Nanobody variants against a cyanobacterial peptidylprolyl isomerase

The target is a peptidylprolyl isomerase from Cyanophyceae: MAASPPFIVINGQQQLSLAQAVRYLQAAGKLDEMIGEILRQFVLDQALGDRAAGQPTGAAVEAAIAHFRQQADLTDPLAFQTWLESQGLDAEALQTQTQRELQLRQLRDRLTEPHLSQYFIERKLDLDQVVLSRLAVGDRDLAEELYQQLLEGASFETLAQDYSQTGDRLFNGMLGLLSRGSLPDALRAAVDAATPGDVLPPLFIEQENLWCVFRLDRVLPATLDHPEVLETLRNELFDQWIMRQLDGLDIEVLVGE

The starting nanobody, numbered sequentially rather than by an antibody scheme: QVQLVESGGGLVQPGGSLRLSCAASGFTFSKYGIIWVRQAPGKGPEWIAYISDKGTELRDDSTKGRFTISRDNAKNTLYLQMTSLKPEDTALYYCARIAGVEDQGDYRGPGTQVTVSS

Folding the sequences together gives this model.
């Protein structure tokens, strides 16, 4: 029988066919994941074929490749050629792949545009961010005493350094950026009722087994004007659309015996 | 095991620049916010700059415009670009992994010394 063409060459001598690579994925329990991605790409190709999309210009494709090379630190031609070879690509294949990616972005933007405003409302709880600081102690009465001292003008930073039992005491209690949706319900309710700068009444955080006094440092509401929010929402909506297309497919997987 | 290791400190003249690095290992770097903190002799710690897992930056107002935080998730490395350095910037600079509301984590590095003097 004719030998299968090689898919992978090891040490310049040993060869793996595509069929053997598929069997290795099956043995590793990874084949379902790969079939899922294959079907995703199939659905995307069908969608591009069914919809007349404008062709990106050669200049747009070249600009997208140049941007990728900058972001991946591949501006050196030798490094870029080495990277292409490591991916099993040549320049023509990369151009074709990049053109397809630009077409898919246009399709995504068209499909998702009518749904963005409503979807943003649904996602806003998780997209909104706050900056919190905390002072965490094991004793409820101590937490209440420290809270009263803070209301009287004591330094939150000093009390956190002196009393707090969590590692953030080394950073004056700073917890950084937190999603509003990620907050425990009681904390979120207190934050929603507060103004930046407010110190909140003590709350018991069950996972920590600690009484915490929080300070609301900043509120960072999400808006559709932020490009990263738009990109996130478009990608989520597009993924939902893709999943609906996949659910409509009747799939039979036939791996060789 | 969680490890953070700072480098790039040293002696510099006023008005000079330094770039500090923090190399992370033993955890999924891209899933955590990371902070730069400094501590001058005889003083408490002072946070300088924070960067979230998604790349959103917070800075203390007093250092705004002189210090820039960044991260390279591919290299598991945090950076602090410092410019227009003043003698008041002399301190031990260290990075730390930020814990969430329901996490008691307190991992920090040993620090790198920055000394700004004539």
């Amino acid at each position: 029988m004719a030998a299968s063409p090689p898919f992978i060459v090891i040490n310049g001598q040993q060869q793996l066919s595509l069929a053997q690579a598929v069997r290795y994925l099956q043995a590793a329990g990874k084949l379902d994941e790969m079939i899922g991605e294959i079907l995703r790409q199939f659905v995307l190709d069908q969608a591009l074929g069914d919809r007349a999309a404008g062709q990106p210009t050669g200049a747009a494709v070249e600009a997208a490749i140049a941007h990728f090379r900058q972001q991946a630190d591949l501006t050196d031609p030798l490094a870029f050629q080495t990277w292409l070879e490591s991916q099993g690509l040549d320049a023509e294949a990369l151009q074709t792949q990049t053109q397809r990616e630009l077409q898919l972005r246009q399709l995504r933007d068209r499909l998702t545009e009518p749904h963005l405003s409503q979807y943003f409302i649904e996602r806003k709880l998780d997209l909104d961010q706050v900056v919190l600081s905390r002072l965490a102690v094991g004793d409820r009465d101590l937490a209440e005493e420290l809270y009263q001292q803070l209301l009287e003008g004591a330094s939150f930073e000093t009390l956190a350094q002196d009393y707090s039992q969590t590692g953030d005491r080394l950073f004056n209690g700073m917890l950084g950026l937190l999603s509003r949706g990620s907050l425990p319900d009681a904390l979120r309710a207190a934050v929603d009722a507060a103004t930046p700068g407010d110190v909140l009444p003590p709350l018991f955080i069950e996972q920590e087994n600690l009484w915490c006094v929080f300070r609301l440092d900043r509120v960072l509401p999400a808006t559709l004007d932020h490009p990263e929010v738009l990109e996130t929402l478009r990608n989520e909506l597009f993924d939902q659309w893709i999943m609906r297309q996949l659910d409509g497919l009747d799939i039979e997987v036939l791996v060789g015996e | 095991q969680v490890q953070l290791v700072e480098s790039g400190g040293g002696l510099v003249q006023p008005g000079g620049s330094l770039r500090l690095s923090c190399a992370a290992s033993g955890f999924t770097f891209s899933k955590y916010g990371i902070i730069w903190v400094r501590q001058a002799p005889g003083k408490g710690p002072e946070w300088i700059a924070y960067i979230s897992d998604k790349g959103t930056e917070l800075r203390d107002d007093s250092t705004k415009g002189r210090f820039t935080i960044s991260r390279d998730n591919a290299k598991n490395t945090l950076y602090l670009q410092m410019t227009s350095l003043k003698p008041e910037d002399t301190a031990l600079y260290y990075c730390a992994r930020i814990a969430g509301v329901e996490d008691q984590g307190d991992y920090r590095g040993p620090g790198t010394q920055v000394t700004v003097s004539s």

All structures and binding outcomes here are computed predictions, and none comes from an experiment.

1. For binding to the target, is A to M at binder position 96 an upgrade or a downgrade? Result: A predicted downgrade. In the starting design, A96 of CDR3 rests against the target's loop residue F171. The candidate cannot be placed reliably on the target, so its contacts are unknown, but methionine may be too long for the space beside that ring. The starting design remains the current lead.

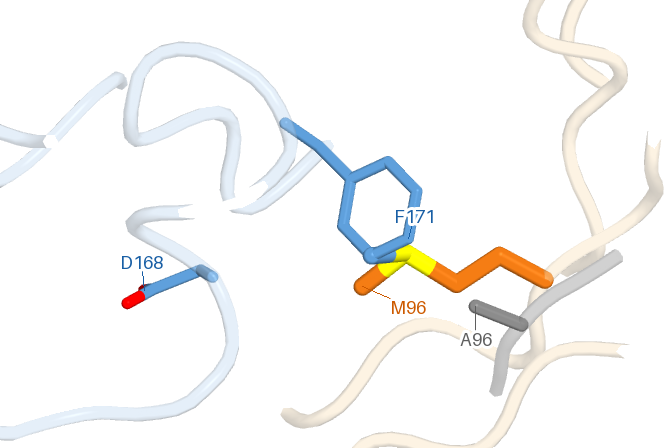
A to M at position 96 near target D168 and F171, with the old side chain in gray, the new one in orange and target residues in blue. Here and below, any dashes link polar atoms that lie close in one sampled model; the text counts only contacts that most of the models share.

2. Is the candidate with Q to Y at position 104, in CDR3, better, worse or the same as the current lead? Result: About the same in predicted binding. The binder's Q104 lies against target T166 and E208, hydrogen bonding to both the backbone and side chain of E208. Tyrosine only grazes E208, which suggests that those bonds bring little net benefit. The edit is not kept.

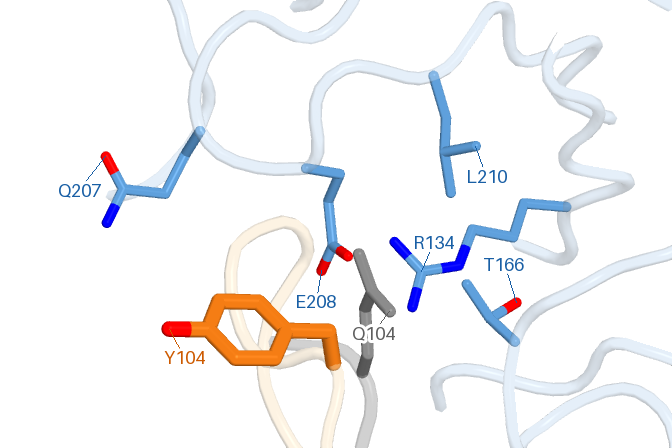
Q to Y at position 104, with target T166, E208 and L210.

3. Do S to M at position 52 and V to K at position 101 undermine what the current lead does well? Result: Yes, predicted binding falls sharply. In CDR2, S52 only brushes target L177. In CDR3, V101 nestles among target L178, P184, L187 and F214, and its backbone hydrogen bonds to target R134. No dependable bound structure emerges for the candidate. A positive charge probably suits that greasy site poorly, although the methionine may share the blame. Both edits are dropped.

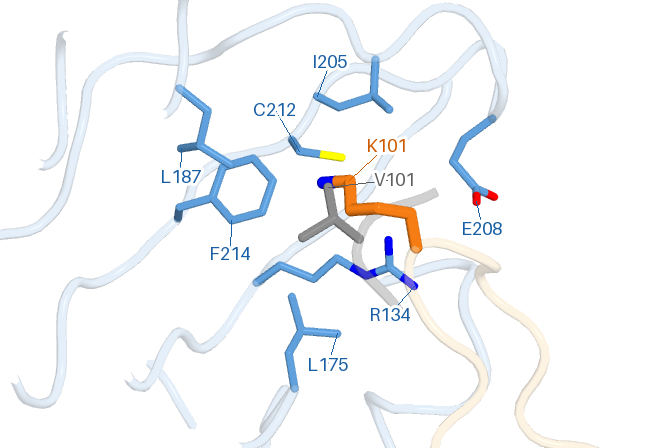
V to K at position 101, overlaid on the earlier design's pose, among target R134, L187 and F214.

4. Does K to Y at position 54, in CDR2, enhance binding to the target? Result: No, predicted binding is essentially unaltered. The binder's K54 has no lasting contact with the target, and tyrosine merely skims target L127, Q129 and E228. An aromatic ring at this fringe probably buries too little surface to matter. The current lead stands.

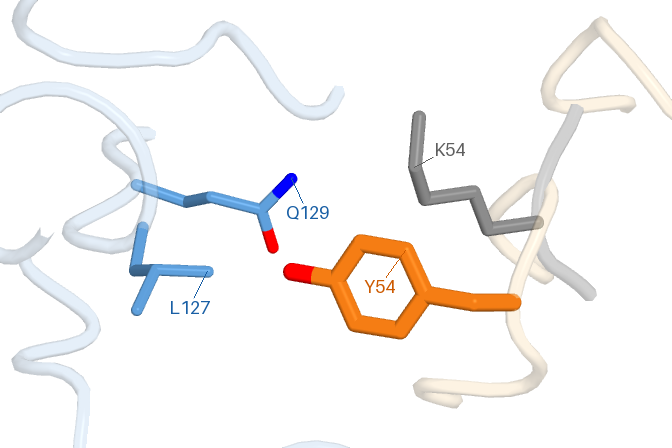
K to Y at position 54, beside target L127 and Q129.

5. Does the candidate with L to F at position 58 and A to K at position 99 bind less well than the current lead? Result: Yes, it is predicted to bind far less well. L58 of CDR2 sits against target V131 and L177, while A99 of CDR3 lightly touches target R134 and L175. The candidate's placement is too uncertain to give contacts. The rigid ring might fit badly, or lysine might be repelled by R134, but the effects cannot be separated. Neither edit is kept.

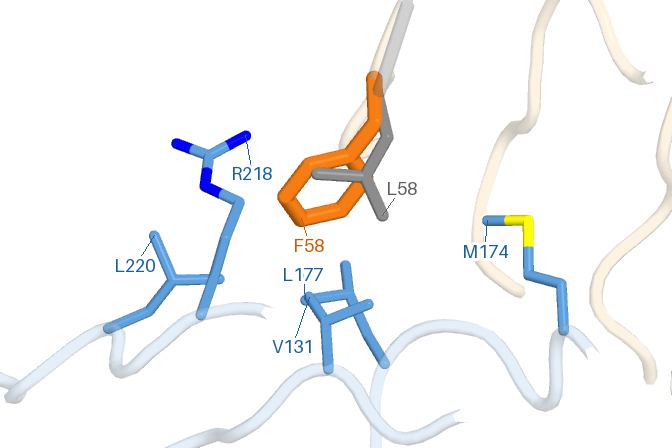
L to F at position 58, overlaid on the earlier design's pose, near target V131, L177 and R218.

6. Could E to Y at position 102, in CDR3, boost affinity for the target? Result: Yes, it is predicted to boost binding. The binder's E102 leans only on target Q207. Tyrosine keeps that contact and reaches target P184 and I205, whose nonpolar surfaces plausibly suit a ring better than a carboxylate. The gain comes even though binder V101 loses contact with target L187. This candidate becomes the current lead.

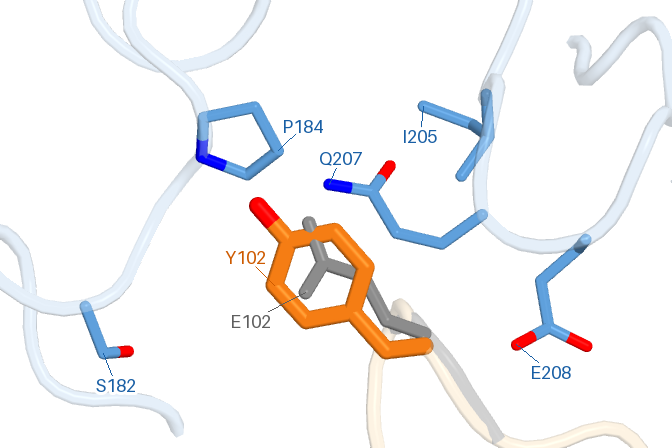
E to Y at position 102, with target P184, I205 and Q207.

7. Are A to I at position 99 and Q to Y at position 104 together an upgrade or a downgrade? Result: A downgrade in predicted binding. Isoleucine retains only alanine's faint touch on target L175. In the current lead, Q104 contacts target T166, E208 and L210 and hydrogen bonds with G167 and E208. Tyrosine gives up L210 and those bonds, while elsewhere binder L58 gains target R218. The same tyrosine is neutral in candidate 2, which casts suspicion on isoleucine, though the surrounding loop now differs. Both edits are set aside.

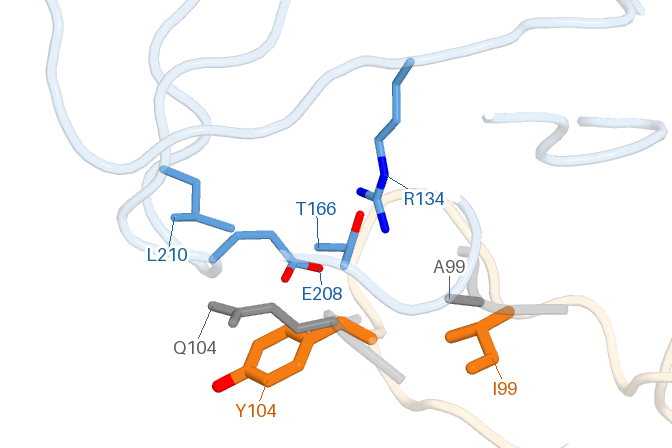
Q to Y at position 104 and A to I at position 99, with target R134, T166 and E208.

8. With I to V at position 98 and Q to V at position 104, is the candidate better, worse or the same? Result: Better, by prediction. In CDR3, V98 holds isoleucine's contacts with target F171 and L175. Binder V104 stays against target T166 and E208 and keeps the backbone hydrogen bond with G167, but loses L210 and the bonds to E208. Binder V101 regains target L187. The compact valines may help the loop settle, although neither can be credited alone. Both pass into the current lead.

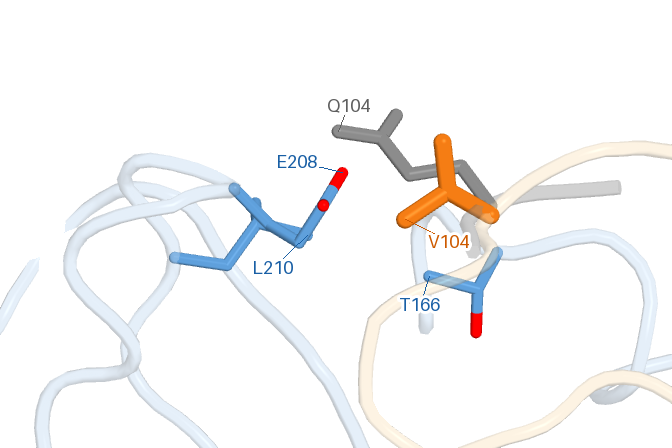
Q to V at position 104, beside target T166, E208 and L210.

9. Do V to G at position 98 and Y to R at position 102 undermine the current lead? Result: Yes, they severely undermine modelled binding. Without valine's side chain, position 98 loses target F171 and scarcely reaches L175. Arginine keeps target P184 but gives up tyrosine's contacts with I205 and Q207. Thinner packing at both sites, perhaps with a floppier CDR3, seems to outweigh a contact gained between binder V101 and target F214. The current lead is unchanged.

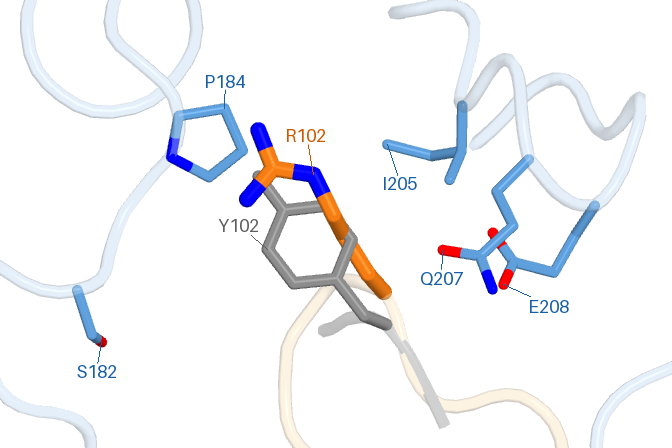
Y to R at position 102, with target P184, I205 and Q207.

10. Do Y to F at position 102 and V to E at position 104 enhance binding? Result: No, they greatly reduce predicted binding. Phenylalanine meets the same target residues as tyrosine. Glutamate, however, replaces valine's packing with a negative charge close to target E208, making repulsion the likelier cause. Binder Y50 also loses its hydrogen bond to target L177, and binder V101 trades target P184 and L187 for L175. Backbone hydrogen bonds gained from binder P45 and R59 to target N172 and R218, respectively, do not rescue the candidate. Neither edit is kept.

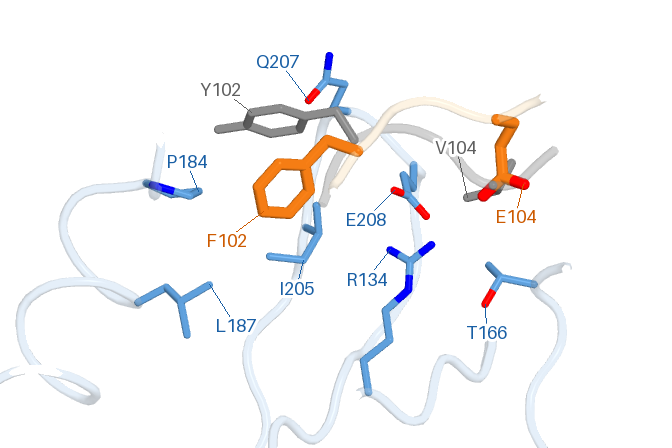
Y to F at position 102 and V to E at position 104, with target P184, I205, T166 and E208.

11. With A to G at position 99 and D to E at position 106, both in CDR3, does the candidate bind less well? Result: No, it is predicted to bind better. Glycine gives up alanine's marginal contacts with target R134, D168 and L175. Binder D106 lies against G167 in a target helix, and the longer glutamate also reaches L170. Meanwhile, binder V101 exchanges target L187 for F214. Extra reach, extra backbone freedom or both could explain the gain. This candidate becomes the current lead.

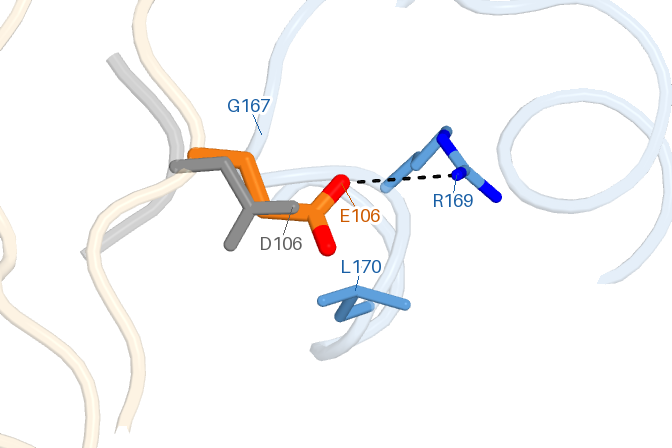
D to E at position 106, near target G167, R169 and L170.

12. Could G to R at position 105, in CDR3, strengthen the hold on the target? Result: No, binding is expected to stay about level. Glycine and arginine alike make only glancing contact with target G167, so the long side chain probably points toward solvent. The edit is not carried forward.

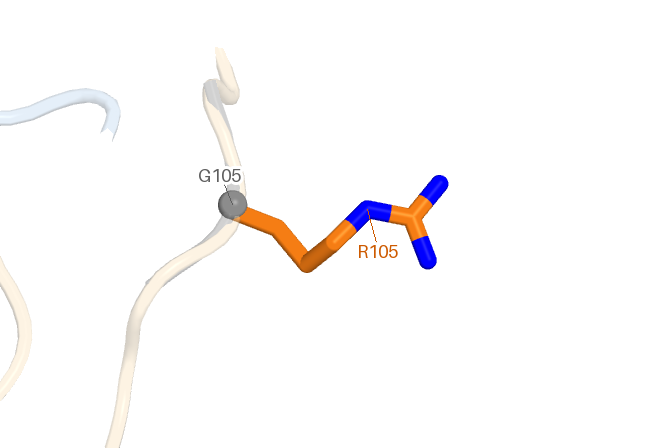
G to R at position 105, with no target residue near enough to be drawn.

13. Are Y to F at position 50 and V to H at position 98 an upgrade or a downgrade? Result: A large predicted downgrade. Y50 of CDR2 covers target M174, G176 and L177 and hydrogen bonds to the L177 backbone. Phenylalanine, lacking the hydroxyl, keeps only the packing against L177. Histidine adds a hydrogen bond to the backbone of target L175 but loses valine's contact with F171. Binder W47, S52 and V101 also lose target F171, L177 and F214, respectively. Either edit could be unsettling this largely nonpolar surface, and both are dropped.

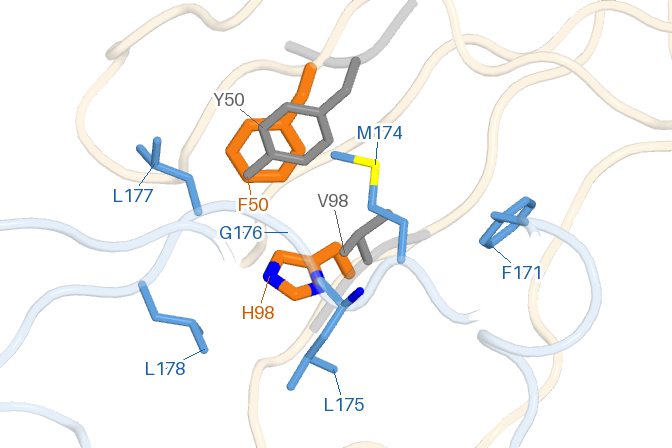
V to H at position 98 and Y to F at position 50, with target F171, M174, L175 and L177.

14. Is the candidate with D to W at position 103 and V to H at position 104 better, worse or the same? Result: Far worse in computed binding. In CDR3, tryptophan reaches target G167, D168 and F171, and its backbone bonds to target E208, whereas that of D103 bonds to target R134. Histidine only grazes E208, losing valine's contact with target T166 and backbone bond with G167. Binder V98 also loses F171, so the bulkier pair may push the loop out of place. The current lead stands.

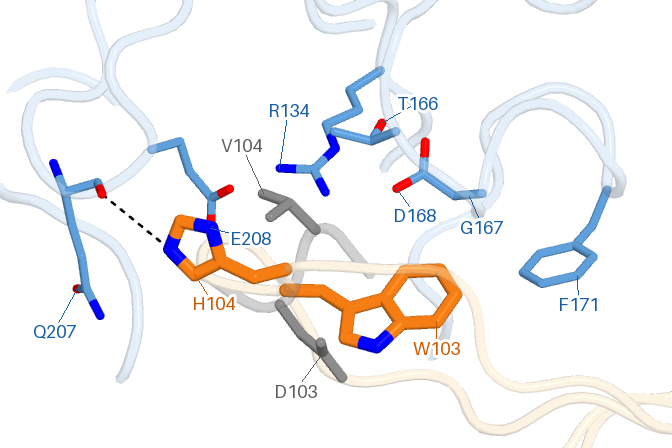
D to W at position 103 and V to H at position 104, with target R134, G167, F171 and E208.

15. Do L to Y at position 58 and V to L at position 104 undermine what the current lead does well? Result: Yes, predicted binding weakens. Both keep the earlier contacts, with tyrosine adding target M174 and R218 and leucine adding target L210. Binder Y94 gains a hydrogen bond to the backbone of target L170, and binder Y102 reaches target E208, while binder S52 and V101 lose target L177 and F214. These contacts do not readily explain the decline. Neither edit is kept.

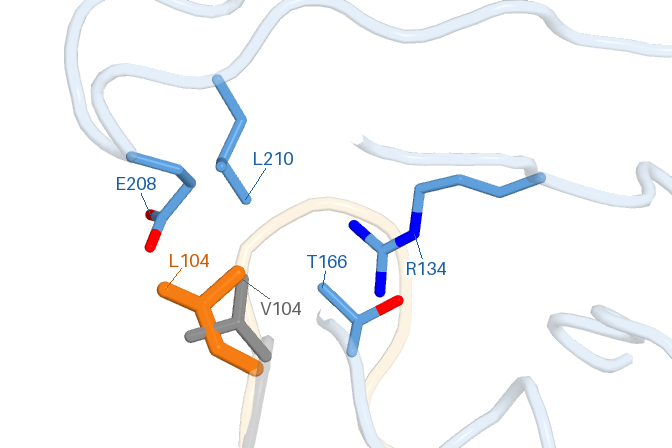
V to L at position 104, beside target T166, E208 and L210.

The best design overall is candidate 11, which carries V98, G99, Y102, V104 and E106. Its interface is modelled with confidence, and it is predicted to bind far better than the start.

Its sequence is: QVQLVESGGGLVQPGGSLRLSCAASGFTFSKYGIIWVRQAPGKGPEWIAYISDKGTELRDDSTKGRFTISRDNAKNTLYLQMTSLKPEDTALYYCARVGGVYDVGEYRGPGTQVTVSS

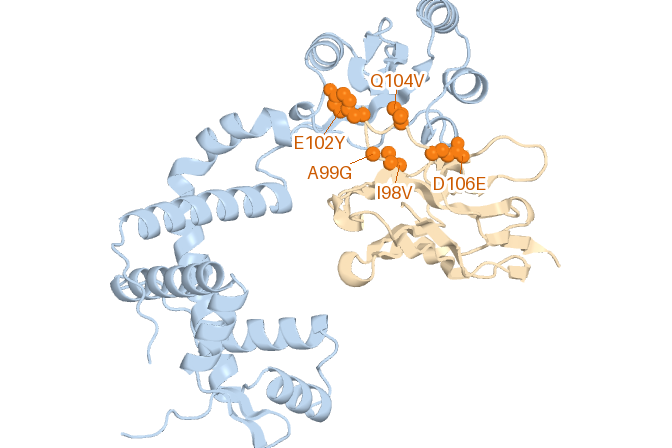
The whole final complex, with the target in pale blue, the binder in pale orange and side chains that differ from the start as orange spheres.

The predictions favor a binder that covers the target's F171 to L177 stretch with well-fitted, mostly nonpolar side chains. Binder I35, V37, W47, A96 and V98 surround target F171, while binder Y50, S52, T56 and L58 meet target L177, with the tyrosine hydroxyl bonding to its backbone.

In CDR3, they favor a nonpolar V101 against target P184 and F214, and an aromatic ring at position 102 over target P184, I205 and Q207, the only gain traced to a single edit. Compact valines at 98 and 104 are favored as a pair, as are G99 and E106. Backbone hydrogen bonds tie binder V101 and D103 to target R134, and binder V104 to target G167.

The predictions disfavor methionine at binder position 96. Less certainly, because the edits come in pairs, they disfavor positive charge at 101 or 102, an acid at 104, glycine or histidine at 98, loss of the hydroxyl at 50, and added bulk at 58, 99 or 103. The larger side chains tried at peripheral positions 54 and 105 bring no predicted benefit, and extra contacts alone do not ensure one.